# Reshaping a nanobody against a skate lithostathine-like protein

The surface this nanobody covers is made mostly of loops, where aromatic and other hydrophobic side chains lie among acidic residues and exposed backbone. It belongs to a lithostathine-1-alpha-like protein from skates (Rajidae), and the sequence shown may be a single domain. All structures and binding changes here are computed by a model, not measured.

Target sequence: MPAASYTKDNVFIRAEKTWIEAQNFCRVEHSDLVSIQSLEENALVAQVLQSDMPAWIGLFNRHQSEYSWMWANGDEFIYSNWDNFYPMDYATMSVCVIMLNGRWKDVPCDFKFSFVCYRG

Starting nanobody: EVQLVESGGGLVQAGGSLRLSCAASGRTSSIYYMGWFRQAPGKERTFVARIRWRGDSTYYADSVKGRFTISRDNAKNTVYLQMNSLKPEDTAIYYCAAPVEVRPFEFEEYWGQGTQVTVSS

In silico complex, binder last:
Amino acid sequence: MPAASYTKDNVFIRAEKTWIEAQNFCRVEHSDLVSIQSLEENALVAQVLQSDMPAWIGLFNRHQSEYSWMWANGDEFIYSNWDNFYPMDYATMSVCVIMLNGRWKDVPCDFKFSFVCYRG
Amino acid sequence: EVQLVESGGGLVQAGGSLRLSCAASGRTSSIYYMGWFRQAPGKERTFVARIRWRGDSTYYADSVKGRFTISRDNAKNTVYLQMNSLKPEDTAIYYCAAPVEVRPFEFEEYWGQGTQVTVSS
């Protein structure tokens, strides 16, 4: 059964794409790369992933005029589930975020991973 | 391989101070950050503070900001956690940890044995 936000289903896409390519795919086929606003939402996203398989989520940081984490779909950044010592904060580099075993890691956005869209 | 050894834990009254040390040895040139985590009885290990191995970047958990200060002595390969204004909720085993870059943008974590900090009311 859908949660209180019943318009949102997580969809794992097993296709190796850069973060931008994955975002474009999600926006054409679904809605956007997944946004995670709570521990409960984090668990739901983790459930659609294969164990030990990293996947893009919709979080990124462009390191432009200010250091700021942003969700692709525009949601406010209010919840995080970083892995130990993450974000690594690669200071001068735009970074994007993968989920691996339920925890988040920032990595270069031009790496290629599977990814999670949501369907609004 | 990296070895991390904590020291400086103990019993202190609320409002008091302690200074923890973490000495690193082995292949320390690949350490990216060094930092502290803590685990209270029956709870999950949580982040406390970290410092970049090179440079001056520090980062603190909200619960310790303004009270704890992390610093580094590169000559001794040692990181310190100065803990002031201690509260009973700071009682935990404090672990030193370091991510070590094994390939570009890929890290393995190394952990110390832990040192007990007990804050009495």

Numbering runs sequentially along each chain, not by an antibody scheme. Each step mutates the current lead, the best nanobody so far, and is compared with it.

## Step 1: R50→I

Q: In the binder's CDR2, R50 hydrogen-bonds to the backbone of target F85 and P87. What does R50→I do?

A: The design ranks far lower and is dropped. The model cannot place it on the target with confidence. Isoleucine's side chain cannot donate hydrogen bonds, so an anchor is probably lost.

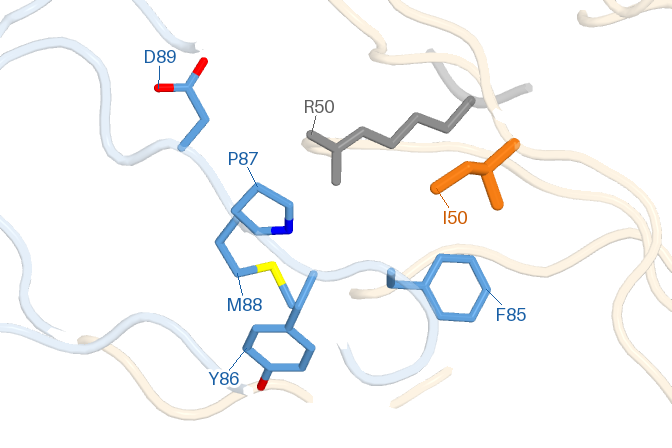
R50→I beside target residues F85 to D89, with the old side chain gray, the new one orange and the target blue. Only one of the repeated predictions is pictured each time, with dashes for its possible hydrogen bonds; a bond that most other predictions lack is treated as absent in the text.

## Step 2: S57→I

Q: Binder S57, also in CDR2, has no consistent contact with the target. What follows from S57→I?

A: Predicted binding is essentially unchanged, so serine stays. Isoleucine finds no lasting contact either, which may explain the indifference, although binder R50 now rests on target F85 and binder Y59 hydrogen-bonds to target D89.

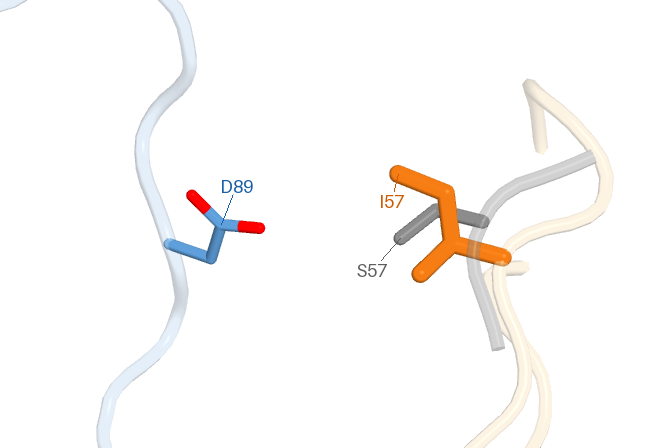
S57→I, shown with target D89.

## Step 3: Y59→K

Q: Binder Y59 in CDR2 makes no regular contact with the target. How does Y59→K fare?

A: Predicted affinity increases, and this becomes the current lead. K59 only grazes target P87, while binder R52 loses its hydrogen bond to the target's D89 backbone. These contacts do not explain the gain, though a positive charge may suit the acidic surface nearby.

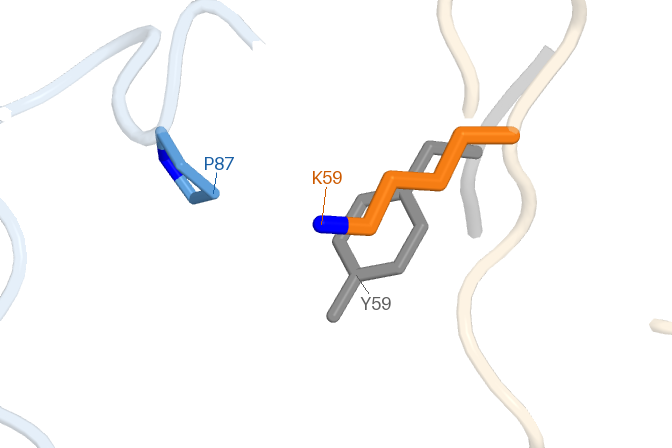
Y59→K, shown with target P87.

## Step 4: Y33→N

Q: In CDR1, binder Y33 lies against target F85 and M88 and hydrogen-bonds to the F85 backbone. What happens with Y33→N?

A: The modelled interaction gets weaker, and tyrosine stays. Asparagine hardly reaches either residue. Binder R50 also loses its bond to target F85, and framework W111 leaves target N84 and F85. The shorter side chain probably leaves this space underfilled.

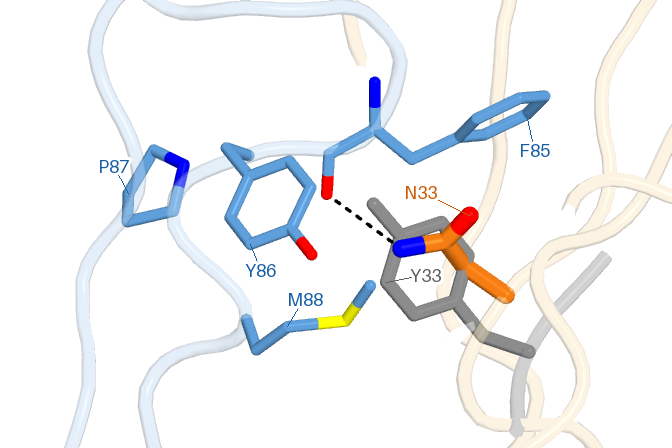
Y33→N beside target F85, Y86, P87 and M88.

## Step 5: Y33→M and A97→P

Q: Binder Y33 touches target F85 and M88, and A97 in CDR3 touches target F85. What comes of Y33→M together with A97→P?

A: Predicted binding is reduced, and neither mutation is kept. Both new residues preserve that packing, but methionine lacks tyrosine's hydrogen bond, and binder R50 loses both of its backbone bonds. Hydrophobic contact alone may be insufficient, though the cost cannot be assigned to either mutation.

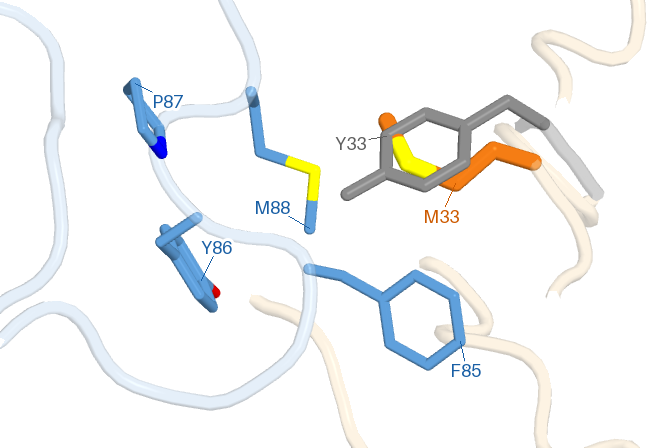
Y33→M beside target F85, Y86, P87 and M88.

## Step 6: F105→Y

Q: In CDR3, binder F105 nestles against target Y90, M93, P108 and F111. What is the effect of F105→Y?

A: The design ranks about the same, so the current lead stands. Tyrosine meets the same four residues, suggesting that the ring does the work and the added hydroxyl is simply tolerated.

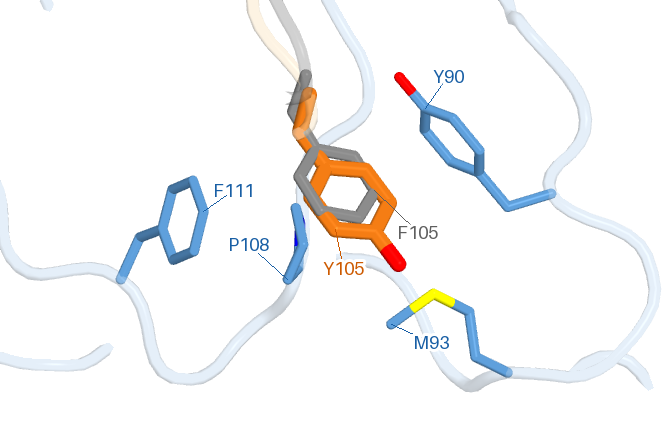
F105→Y with target Y90, M93, P108 and F111.

## Step 7: Y33→E

Q: Binder Y33 still packs against target F85 and M88, with a bond to the F85 backbone. What does Y33→E bring?

A: Predicted affinity is lower, and the mutation is discarded. Glutamate just brushes target F85. Binder Y32 loses contact with target Y90, and binder R50 loses its bond to target P87. A carboxylate is probably a poor substitute for a ring between hydrophobic side chains.

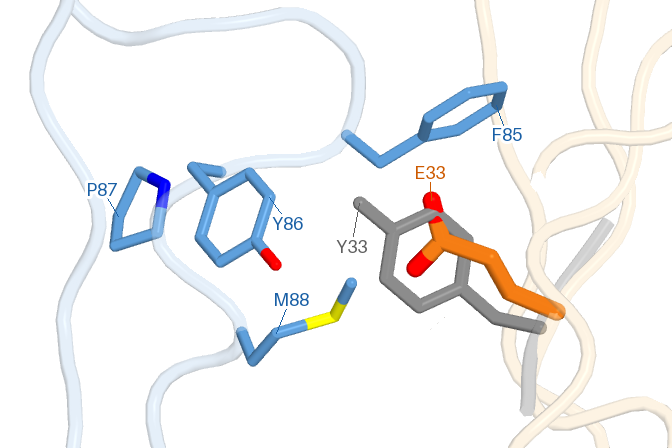
Y33→E beside target F85, Y86, P87 and M88.

## Step 8: K59→Y and F105→V

Q: Binder K59 grazes target P87, while binder F105 contacts target Y90, M93, P108 and F111. How do K59→Y and F105→V fare together?

A: Predicted affinity decreases sharply, and both are rejected. Y59 has no stable contact, and valine misses target M93 while keeping the other three. Undoing step 3 probably accounts for some of the loss, and poorer filling at 105 may add to it.

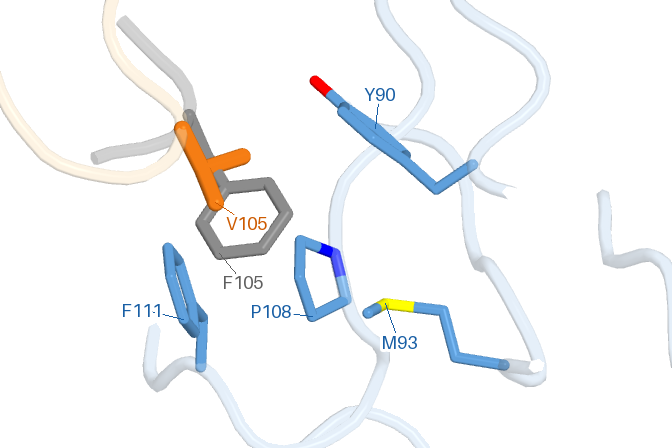
F105→V with target Y90, M93, P108 and F111.

## Step 9: R50→G

Q: Binder R50 holds the target backbone at F85 and P87. What happens when R50→G removes the side chain?

A: The modelled interaction gets much weaker, so arginine stays. Glycine makes no lasting contact, and binder E109 and W111 lose interactions with target N84. As with isoleucine, the missing backbone bonds are a likely cause.

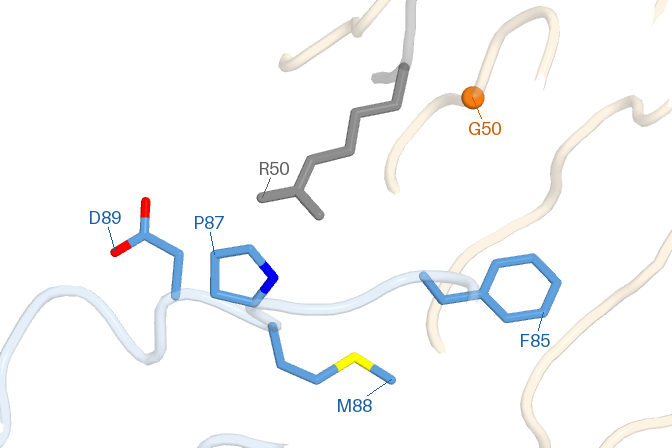
R50→G with target F85, P87, M88 and D89.

## Step 10: P99→F

Q: Binder P99 in CDR3 sits against target F85 and M88. What follows from P99→F?

A: Predicted binding is improved, and F99 joins K59 in the current lead. Phenylalanine keeps both contacts and adds target Y86. Binder Y32 and Y33 now hydrogen-bond to target D89, Y33 giving up its F85 backbone bond, while binder Y32 and F107 leave target Y90. Fuller hydrophobic packing, the new bonds or both may explain the gain.

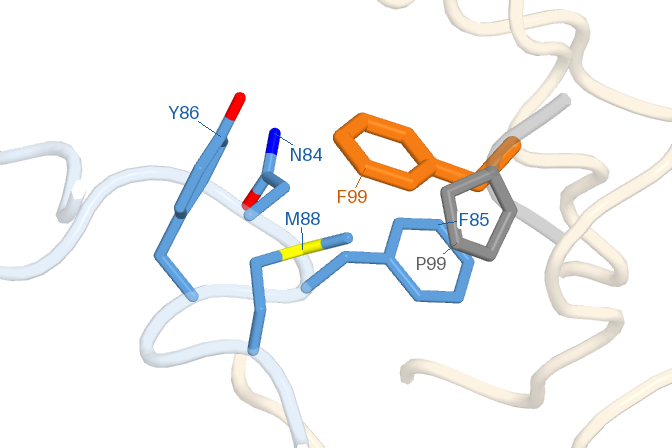
P99→F with target N84, F85, Y86 and M88.

## Step 11: F107→L

Q: In CDR3, binder F107 now rests only on target M88. What does F107→L do?

A: It ranks far lower and is set aside. No reliable bound arrangement emerges, so there are no contacts to explain the loss. The ring may cradle the target's methionine or brace CDR3 in a way leucine cannot.

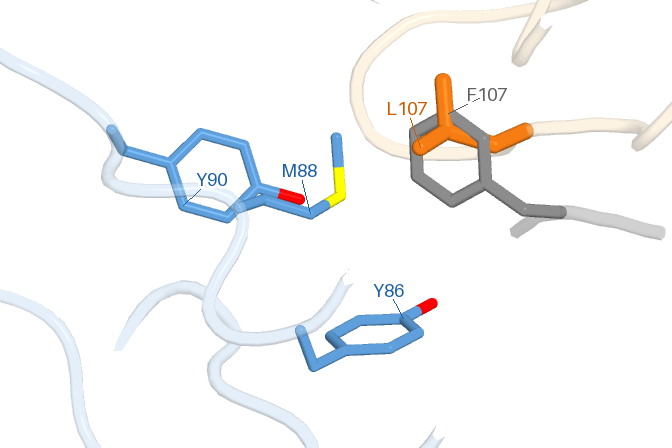
F107→L with target Y86, M88 and Y90.

## Step 12: F99→L and F105→Y

Q: Binder F99 touches target F85, Y86 and M88, and binder F105 touches target Y90, M93, P108 and F111. What results from F99→L with F105→Y?

A: Predicted affinity is higher, and both mutations enter the current lead. Leucine keeps F85 and M88 but not Y86, and tyrosine keeps all four partners. Binder R52 also settles against target D89. F105→Y alone made little difference earlier, hinting that leucine fits better, but neither mutation is isolated in this background.

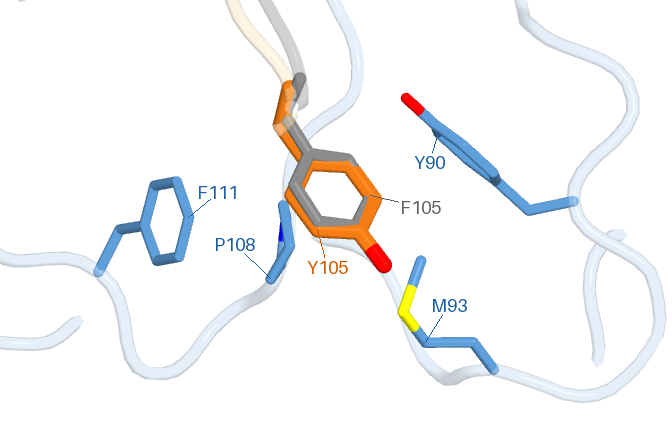
F105→Y with target Y90, M93, P108 and F111.

## Step 13: R50→E

Q: Binder R50 now leans on target F85 as well as bonding to the F85 and P87 backbone. What is the effect of reversing its charge with R50→E?

A: Predicted affinity decreases, and arginine is retained. Glutamate still touches F85 but makes neither bond, and binder Y32 and Y33 lose their hydrogen bonds to target D89. All three replacements lack a side-chain donor, suggesting that this backbone needs one.

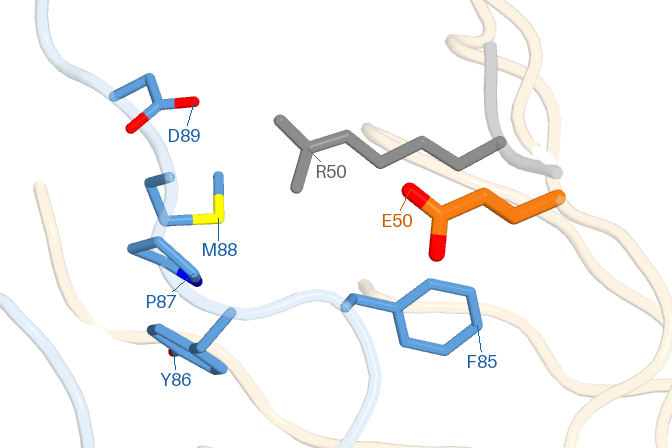
R50→E beside target residues F85 to D89.

## Step 14: Y33→W

Q: Binder Y33 now contacts target F85, M88 and D89, hydrogen-bonding to both the backbone and side chain of D89. How does Y33→W fare?

A: The design ranks lower and is not kept. Tryptophan touches all three residues but makes neither bond, and binder R52 stops packing against D89. Together with the earlier substitutions, this suggests the position needs tyrosine's combination of ring and hydroxyl.

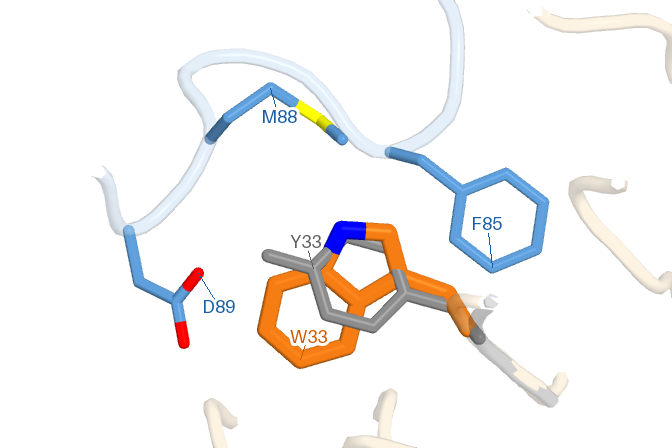
Y33→W with target F85, M88 and D89.

## Step 15: Y32→A

Q: In CDR1, binder Y32 lies against target M88 and hydrogen-bonds to target D89. What comes of Y32→A?

A: Predicted binding is reduced, leaving the current lead in place. Alanine has no steady partner, and neighbouring binder Y33 also loses its hold on D89. The two tyrosines appear to work as a pair.

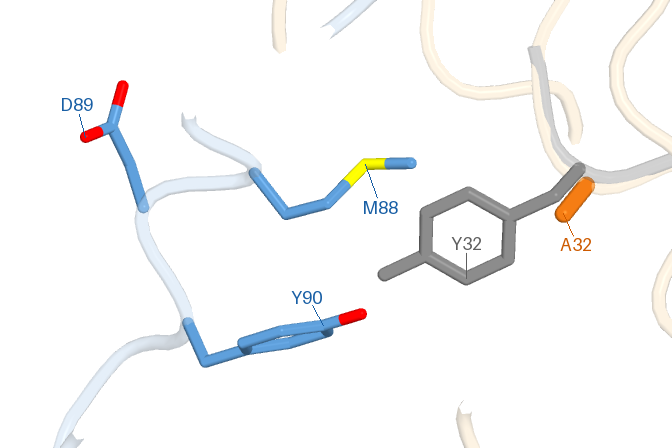
Y32→A with target M88, D89 and Y90.

## Step 16: Y32→N

Q: Starting again from binder Y32, which contacts target M88 and D89, what does the polar substitution Y32→N do?

A: Predicted affinity is much lower, so tyrosine stays. Asparagine makes no consistent contact, and binder Y33 again releases D89. New contacts from binder R50 to target M88 and binder K59 to target P87 do not compensate. Both replacements are probably too short, but the contacts do not explain why asparagine costs more.

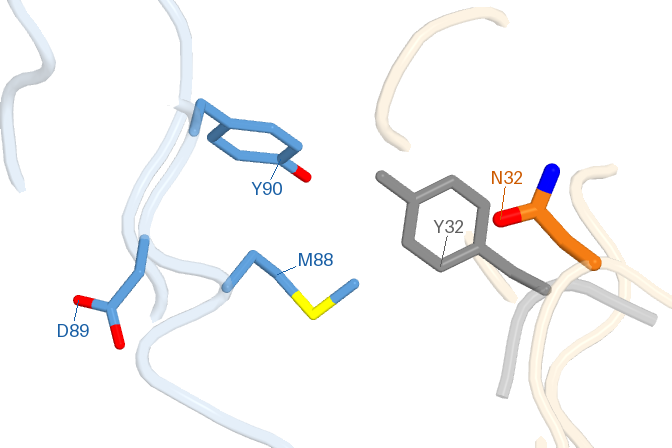
Y32→N with target M88, D89 and Y90.

## Step 17: Y33→N and F107→V

Q: Binder Y33 engages target F85, M88 and D89, and binder F107 touches target M88. What happens with Y33→N plus F107→V?

A: The pair ranks far lower and is discarded. The model finds no trustworthy placement for this binder. Two rings around M88 are gone, and earlier substitutions at each position were costly, so both mutations may contribute.

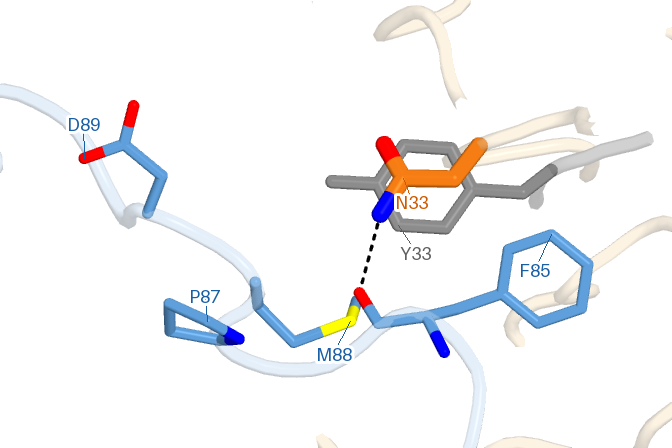
Y33→N with target F85, P87, M88 and D89.

## Step 18: E109→H

Q: Binder E109 in CDR3 touches and hydrogen-bonds to target N84, close to the like charge of target D83. What follows from E109→H?

A: Predicted binding is about the same, and glutamate stays. Histidine removes the charge pairing, bonds to the N84 backbone and packs against N84 and F85, while binder S57 loses a hydrogen bond to target D89. Gains and losses may cancel, or the repulsion may matter little.

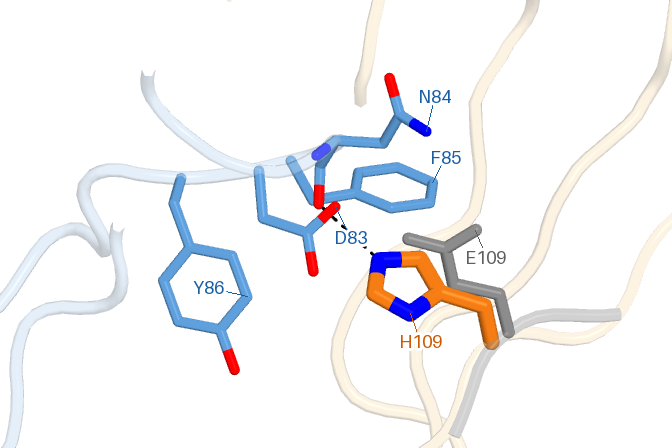
E109→H with target D83, N84, F85 and Y86.

## The resulting design

The best design is the lead from step 12, which differs from the start by Y59→K, P99→L and F105→Y. It ranks far higher than the starting nanobody, and its interface is predicted with confidence.

Final nanobody: EVQLVESGGGLVQAGGSLRLSCAASGRTSSIYYMGWFRQAPGKERTFVARIRWRGDSTKYADSVKGRFTISRDNAKNTVYLQMNSLKPEDTAIYYCAALVEVRPYEFEEYWGQGTQVTVSS

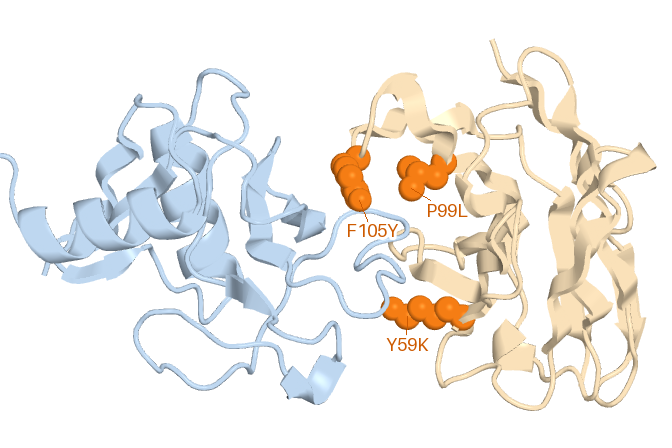
The whole final complex, with the target pale blue, the binder pale orange and the side chains that differ from the start as orange spheres.

## What this target wants from a binder

The predictions favor a binder that surrounds target F85 and M88 with hydrophobic side chains while hydrogen-bonding to the same loop. Arginine at binder position 50 supplies bonds to the F85 and P87 backbone. Tyrosines at binder positions 32 and 33 pack against M88 and bond to target D89, which also receives a salt bridge from binder R52 and a hydrogen bond from binder S57.

In the binder's CDR3, the model prefers phenylalanine at 107 and a hydrophobic residue larger than proline at 99, with leucine in the best design. Either phenylalanine or tyrosine at 105 covers target Y90, M93, P108 and F111. In CDR2, lysine is favored over tyrosine at 59, despite little direct contact. Binder positions 57 and 109 each tolerate the one substitution tried.

The predictions argue against removing the donor at binder position 50, shrinking the rings at 32, 33 or 107, or giving up the hydroxyl at 33, even for a larger ring.